Side-chain replacements in a minibinder against a Nocardia PemK/MazF family toxin

The target was a PemK/MazF family toxin of a type II toxin-antitoxin system from Nocardia.

Target sequence: MSEPAVQGEIWTLRGIKNRVHTVVVLDSVPQVVRGGLIAVAMVIPAREAPNPRALLTVPITGTEDAVAVFRLGTFSAALFIEKVGMLDPATLDNVRMALRARFDL

Starting sequence of the 83-residue minibinder: SLVEEVVRAVRNQYRWFMLADPEEVAEYDEGDVEEVEEEARETAADLADVNGLSPREKRRVIDEAVDAVRDVIEEVKRRERAQ

Predicted complex (target, then binder):
């Protein structure tokens, strides 16, 4: 019904066999691209971040979760269930920096 | 081609989901595989419709996406056995 619109939105995403995932929207342009794919990063418990990839794991302030910048994907809007939050600006800036570091930009 | 892009999108979505919990995927029985394949058919059909594919292209996308998802399940199972 509703669709992601803004970078930094936190959504639940429908996975296989009724599994639900939590993701952060990475697309920087407001878009509801019907039939299009929306870029996201997985949200994981911070304690599960792998040591070699700690630089690409961005803690979400005030929670026990982190944005896994090493775990990116693209998904149709139809798989997005509901918006559950929004990254604060400082955390979103850290995600942007991690993306730049990952892609040497 | 658009057909190839849609099939690739479905494969990549399912691979992403499966690598989130590969131990669960490794234990899929035939019923689990059939359930996931049916989900993949629905996903592929929806993406084909949204992208305006012809009925023939839609059938091709569905068939190829199911094959790709089956291959991903086998890949994940192989990786888990090797650990």

All structures and binding changes described here were computed predictions, not measurements.

When introduced into the starting binder, D21P was predicted to impair binding. Binder D21, in the loop after helix 1, had formed a salt bridge with target R19, and the mutant could not be placed reliably on the target. Proline removes the charge and restricts the backbone, either of which may have contributed. The starting design remained the parent sequence.

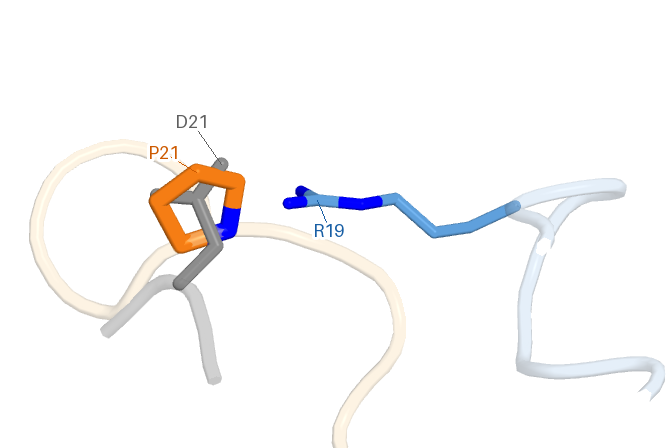
D21P laid onto the earlier design's pose, with the old side chain in gray, the new one in orange and target R19 in blue. Only one of the repeated predictions is pictured each time, with dashes for its possible hydrogen bonds; the discussion ignores those that don't recur across predictions.

Together, D21E, E39G and L47E made predicted binding weaker, and no dependable complex emerged. The binder kept an acid at position 21, but on helix 3 it gave up E39, which had hydrogen-bonded to the backbone of target K17, and L47, which had grazed target G35 and S76. Glycine may also have loosened that helix, although the effects could not be separated.

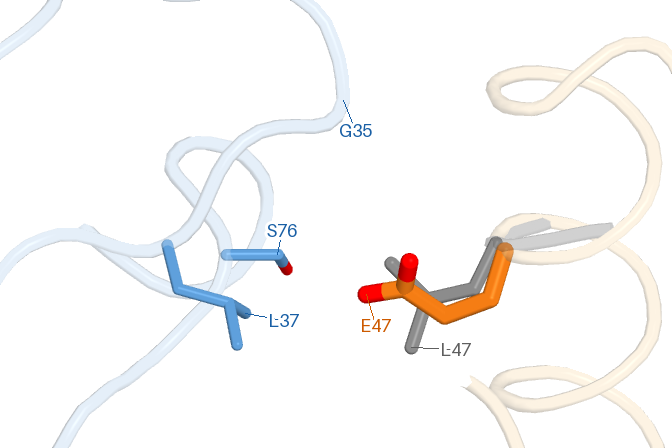
L47E laid onto the earlier design's pose, beside target G35, L37 and S76.

The F17V mutant was predicted to bind less tightly than the parent sequence. On binder helix 1, F17 had packed against target L13, G15, I16, H21, F75 and L79, a largely nonpolar patch. With valine the binding mode was uncertain, and its short, branched side chain probably could not span this surface.

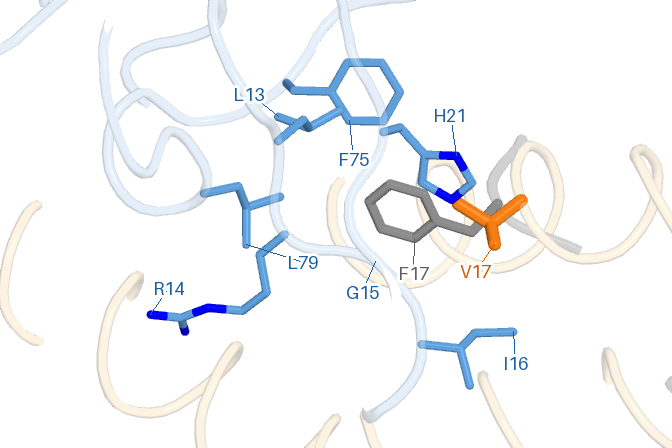
F17V amid target L13, G15, I16, H21, F75 and L79.

Introduced at the same position, F17M had essentially no effect on modelled binding. Methionine retained the contacts with target G15, I16 and F75 while losing those with L13, H21 and L79. A long, flexible nonpolar chain therefore seemed an adequate substitute for the ring, but it offered no advantage and F17 was kept.

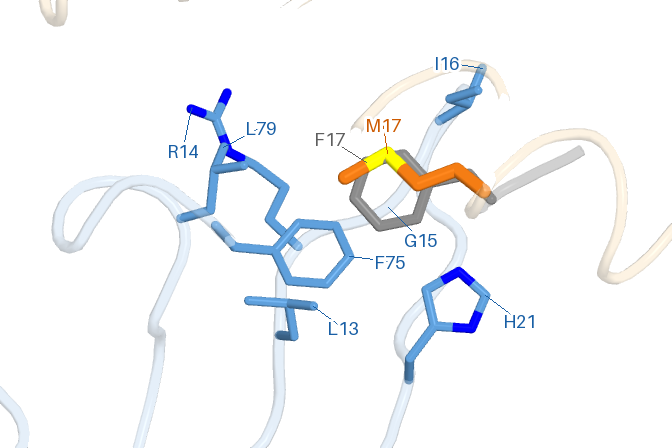
F17M with target residues including G15, I16 and F75.

Combining Y14R, E35L and V36M weakened computed binding. Binder Y14 had rested on target I16, while E35 and V36 of binder helix 3 had lain against target K17. The mutant had no well-defined placement. Adding a positive charge and removing a negative one may have been unfavorable near the lysine, but no single replacement could be blamed.

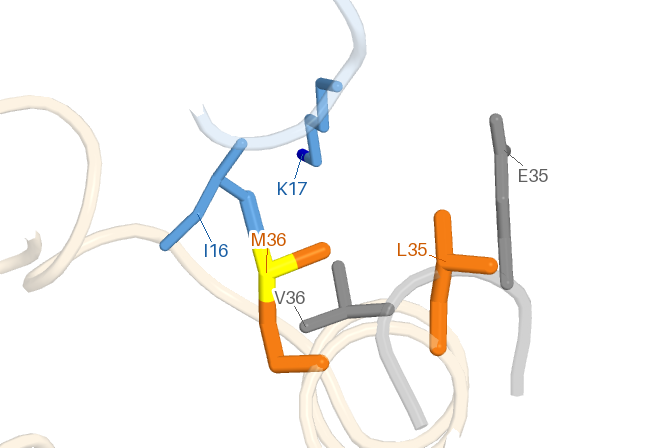
V36M and E35L beside target I16 and K17.

The E39D mutant was predicted to bind more tightly than the parent sequence. Shortening this helix 3 side chain exchanged a hydrogen bond to the backbone of target K17 for a salt bridge with target R14. Target K17 also gained packing from binder D32 and a salt bridge from binder E35, while binder F17 lost contact with target L13. The shorter acid apparently allowed better charge pairing along this basic stretch, and E39D was carried forward.

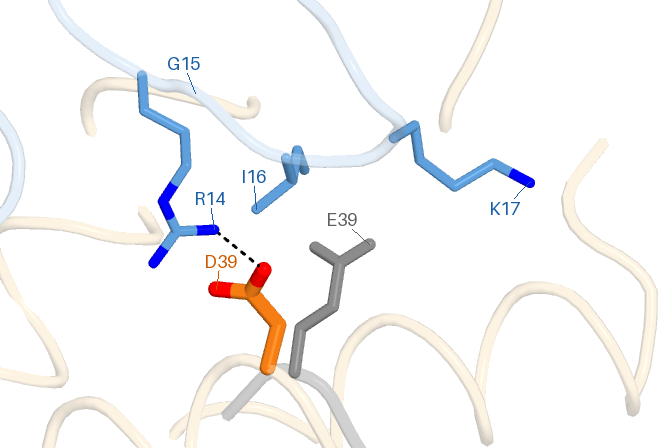
E39D alongside target R14, G15, I16 and K17.

When introduced into the new parent sequence, Y28M, D39F and L47I impaired predicted binding. Binder position 28 still touched target K17, and position 47 still touched target L37 and S76. Binder F39 packed against target R14 and L79 but could not form the salt bridge. Target K17 also lost its packing with binder D32 and V36 and its salt bridge with binder E35. Poorer charge pairing was a plausible cause, although no replacement was tested alone.

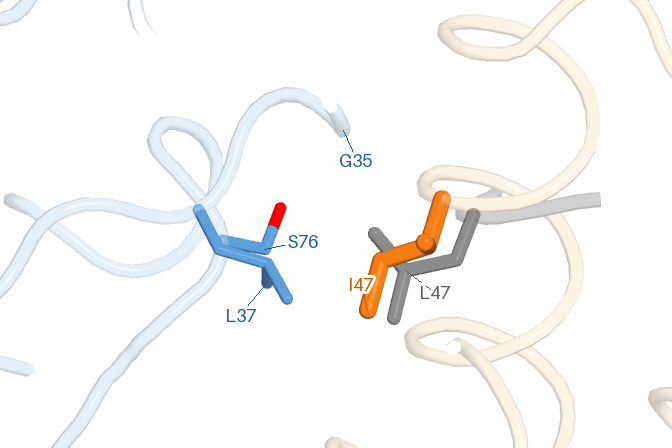
L47I near target G35, L37 and S76.

Q13T made predicted binding much weaker. Q13, on binder helix 1, had lain against target F75, and the mutant yielded no trustworthy arrangement of the two proteins. Threonine is shorter and branches next to the backbone, so it may have fitted poorly against the aromatic ring.

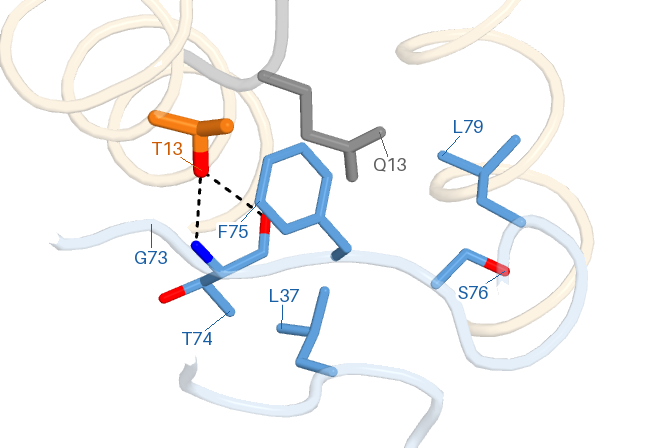
Q13T with target L37, G73, T74, F75, S76 and L79.

The Q13L mutant was expected to bind far less tightly than the parent sequence. Leucine might seem a natural partner for target F75, which the glutamine had contacted, yet the complex again could not be modelled with confidence. Nonpolar character was evidently insufficient, and the branching shared by leucine and threonine suggested a problem of shape.

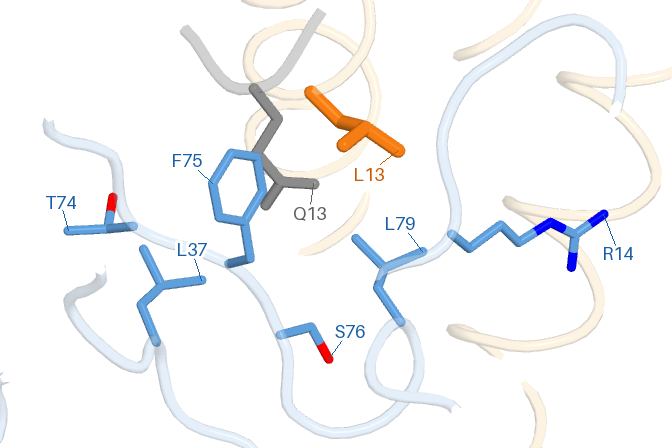
Q13L with target R14, L37, T74, F75, S76 and L79.

Introduced together, A20E, Y28W and E42R improved predicted binding. Binder A20, on helix 1, had only brushed target H21 and R71, whereas glutamate reached target M42 and formed a salt bridge with R71. In the loop before helix 3, binder W28 kept the tyrosine's contact with target K17 and added I16. Binder position 42 made no persistent contact before or after. Elsewhere, binder Q13 gained a hydrogen bond to the backbone of target S76 and packing against L79, while binder V36 lost a contact with target I16. The new charge pair and the larger ring may both have helped, and all three replacements entered the parent sequence.

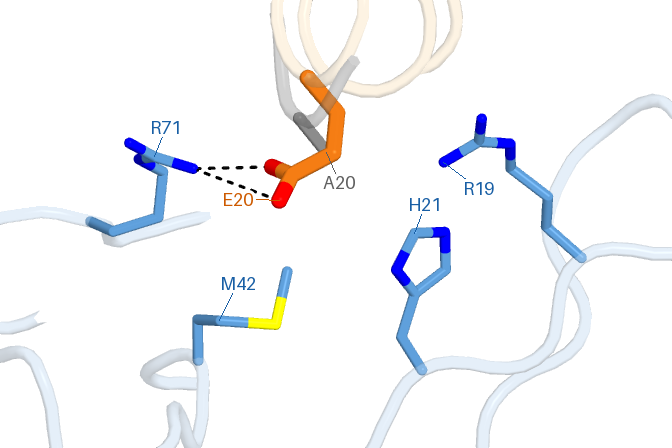
A20E near target R19, H21, M42 and R71.

Q13M made modelled binding much stronger. Glutamine had packed against target F75 and L79 and hydrogen-bonded to the backbone of S76, whereas methionine simply packed against F75 and S76. These contacts alone did not explain so large a gain. Taken with the threonine and leucine mutants, the result suggested a site that accepted long, unbranched side chains and preferred a nonpolar one. Q13M was carried forward.

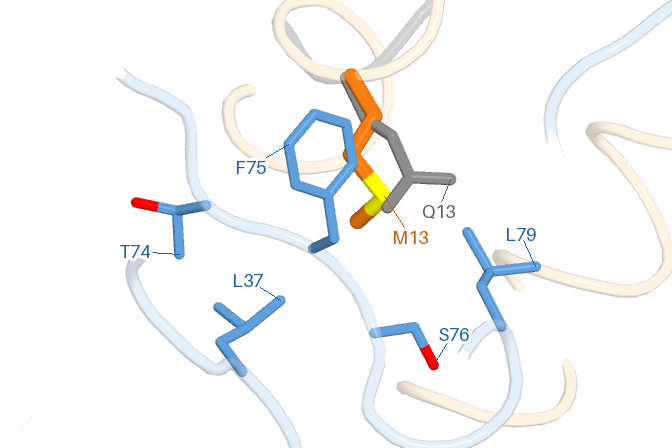
Q13M beside target L37, T74, F75, S76 and L79.

The T43D mutant was predicted to bind about as tightly as the parent sequence. On binder helix 3, T43 had made only marginal contact with target R14, S76 and L79. Aspartate formed a salt bridge with R14, but binder D39 lost its own bridge to that arginine and the positive charge of binder R42 came close to it. Binder V50 also left target G35. One salt bridge had seemingly been traded for another, and T43 was retained.

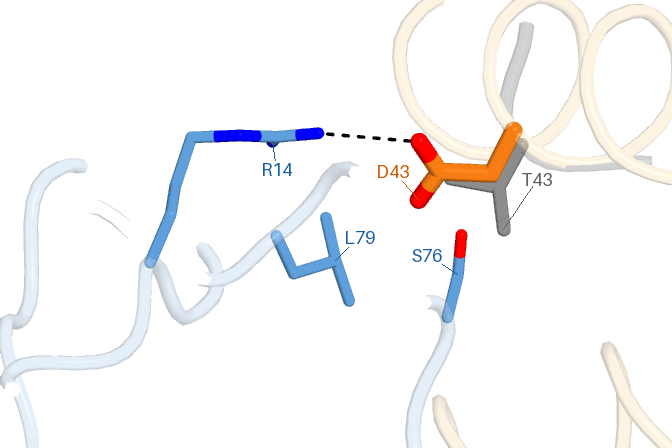
T43D with target R14, S76 and L79.

When introduced further along helix 3, D46H had no appreciable effect on computed binding. Aspartate had skimmed target S76 and A78, and histidine settled against A78. Closer packing on so small a side chain appeared to be worth little, and the replacement was not adopted.

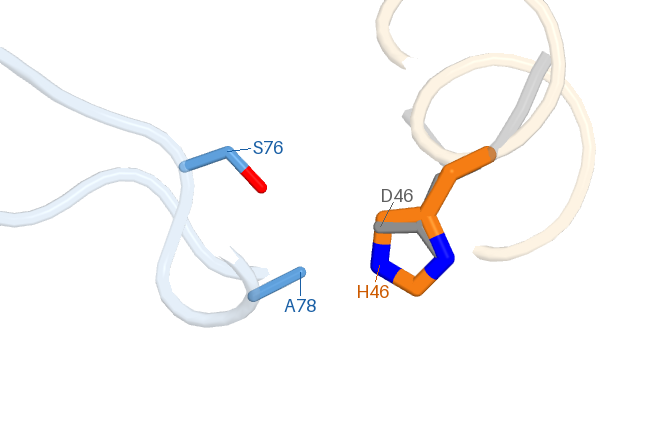
D46H next to target S76 and A78.

V36F made predicted binding weaker. The valine on binder helix 3 had contacted target K17, but phenylalanine lay against target I16 instead. Binder Y14 lost its contact with I16, and binder F17 lost target H21. The bulky ring may have crowded a surface already served by helix 1.

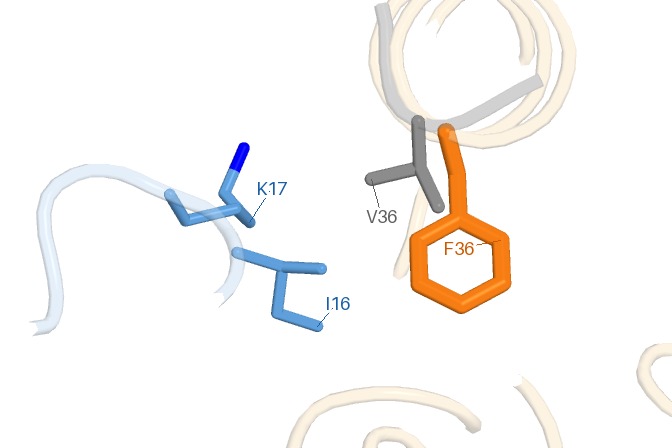
V36F beside target I16 and K17.

The mutant carrying M13L, W16L and N51I was predicted to bind far less tightly than the parent sequence, and its position on the target was unresolved. Binder M13 had contacted target F75 and S76. Binder W16 had packed against target H21, M42, R71 and F75 and hydrogen-bonded to the backbone of L72, while binder N51 had both touched target G35 and bonded to its backbone. The new side chains could supply neither hydrogen bond, and leucine had already been unfavorable at position 13, so several losses may have combined.

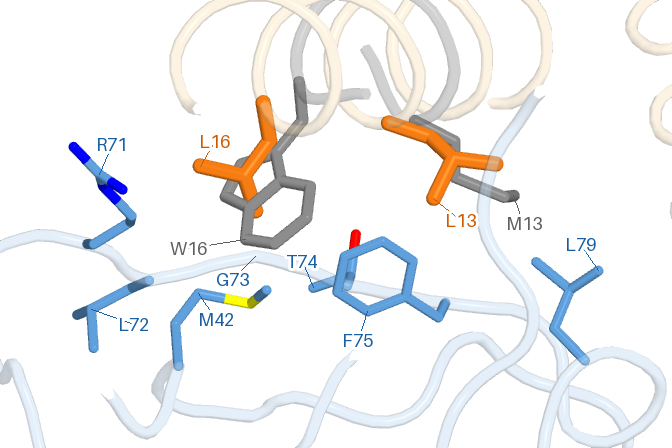
W16L and M13L with target residues including M42, R71, L72 and F75.

Introduced as a set, M13Q, W16L and E20L severely impaired modelled binding. Binder Q13 touched target F75 and hydrogen-bonded to the backbone of S76. Binder L16 kept target M42, R71 and F75 but lost H21 and the bond to L72, and binder L20 touched target H21 in place of M42 and the R71 salt bridge. Elsewhere, binder L2 gained target R34, binder F17 regained target L13, and binder N51 lost its packing against target G35. Undoing Q13M could by itself have caused a large decline, leaving the cost of each leucine uncertain.

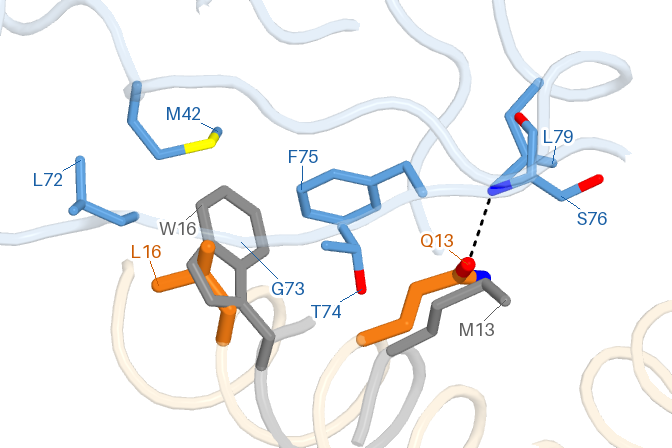
W16L and M13Q with target residues including M42, L72, F75 and S76.

F17W made predicted binding much weaker. Tryptophan touched the same target residues as phenylalanine, namely G15, I16, H21, F75 and L79, but binder W16 lost target H21 and binder R42 approached the similarly charged target R14. These modest changes did not fully account for the size of the loss. Since methionine had been tolerated and valine had not, the site probably required enough reach without excessive bulk.

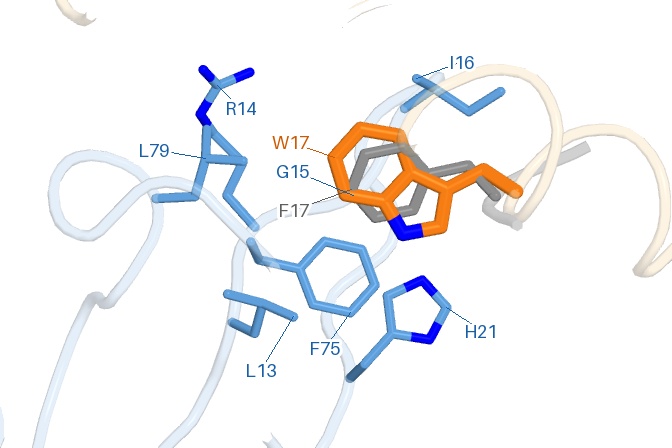
F17W amid target G15, I16, H21, F75 and L79.

The mutant combining M13Q, E20F and D46H was expected to bind far less tightly than the parent sequence. Binder Q13 kept only target F75, binder F20 lay against target R19, H21 and M42 without the salt bridge to R71, and binder H46, like the aspartate, scarcely reached target S76 and A78. Binder D39 also lost its bridge to target R14, and binder L47 lost target S76. As D46H alone had been neutral, the loss of methionine, perhaps compounded by the broken charge pairs, was the likelier cause.

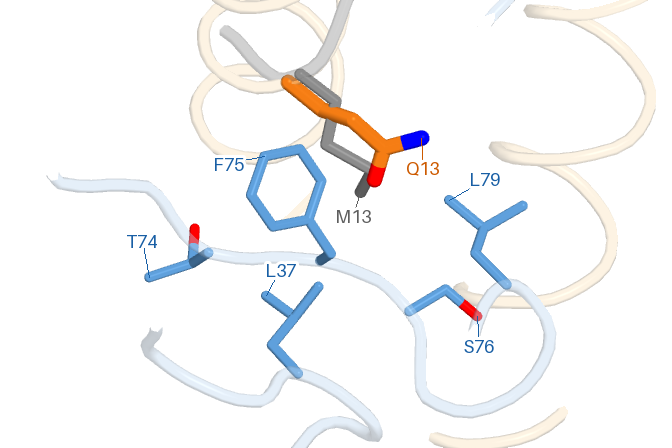
M13Q beside target L37, T74, F75, S76 and L79.

The best design overall carried Q13M, A20E, Y28W, E39D and E42R. It was predicted to bind far more strongly than the starting binder, through a confidently modelled interface.

Final sequence: SLVEEVVRAVRNMYRWFMLEDPEEVAEWDEGDVEEVEEDARRTAADLADVNGLSPREKRRVIDEAVDAVRDVIEEVKRRERAQ

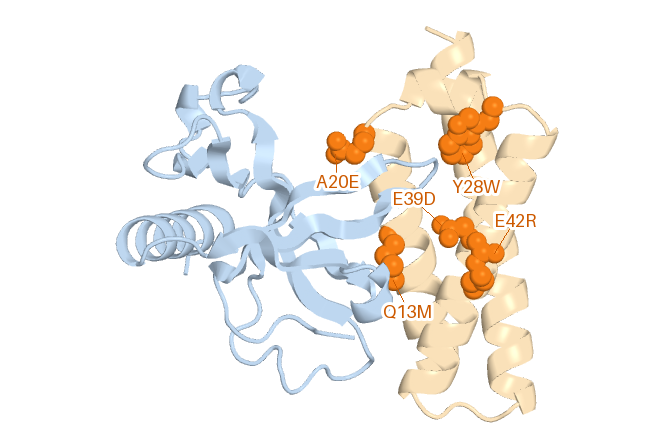
The whole final complex, with the target in pale blue, the binder in pale orange and side chains that differ from the start as orange spheres.

The predictions favored a binder whose first helix presented closely fitted nonpolar side chains around target F75. Binder position 13 did best with unbranched methionine, and position 17 accepted phenylalanine or methionine. Tryptophan at position 16 combined broad packing with a hydrogen bond to the target backbone, although it was only ever replaced alongside other residues. In the same design, binder Y14 and W28 covered target I16, and binder L47, V50 and N51 met the target segment from G35 to L37.

Around this center, the predictions favored acids facing the target's basic residues: binder D39 with target R14, binder D32 and E35 with target K17, binder D21 and E24 with target R19, and binder E20 with target R71. Of these, only the aspartates at positions 21 and 39 were supported by single replacements, and a further acid near target R14 brought no predicted gain. The changes to avoid in the binder were branched side chains at position 13, valine or tryptophan at 17, proline at 21 and a bulky ring in place of valine at 36.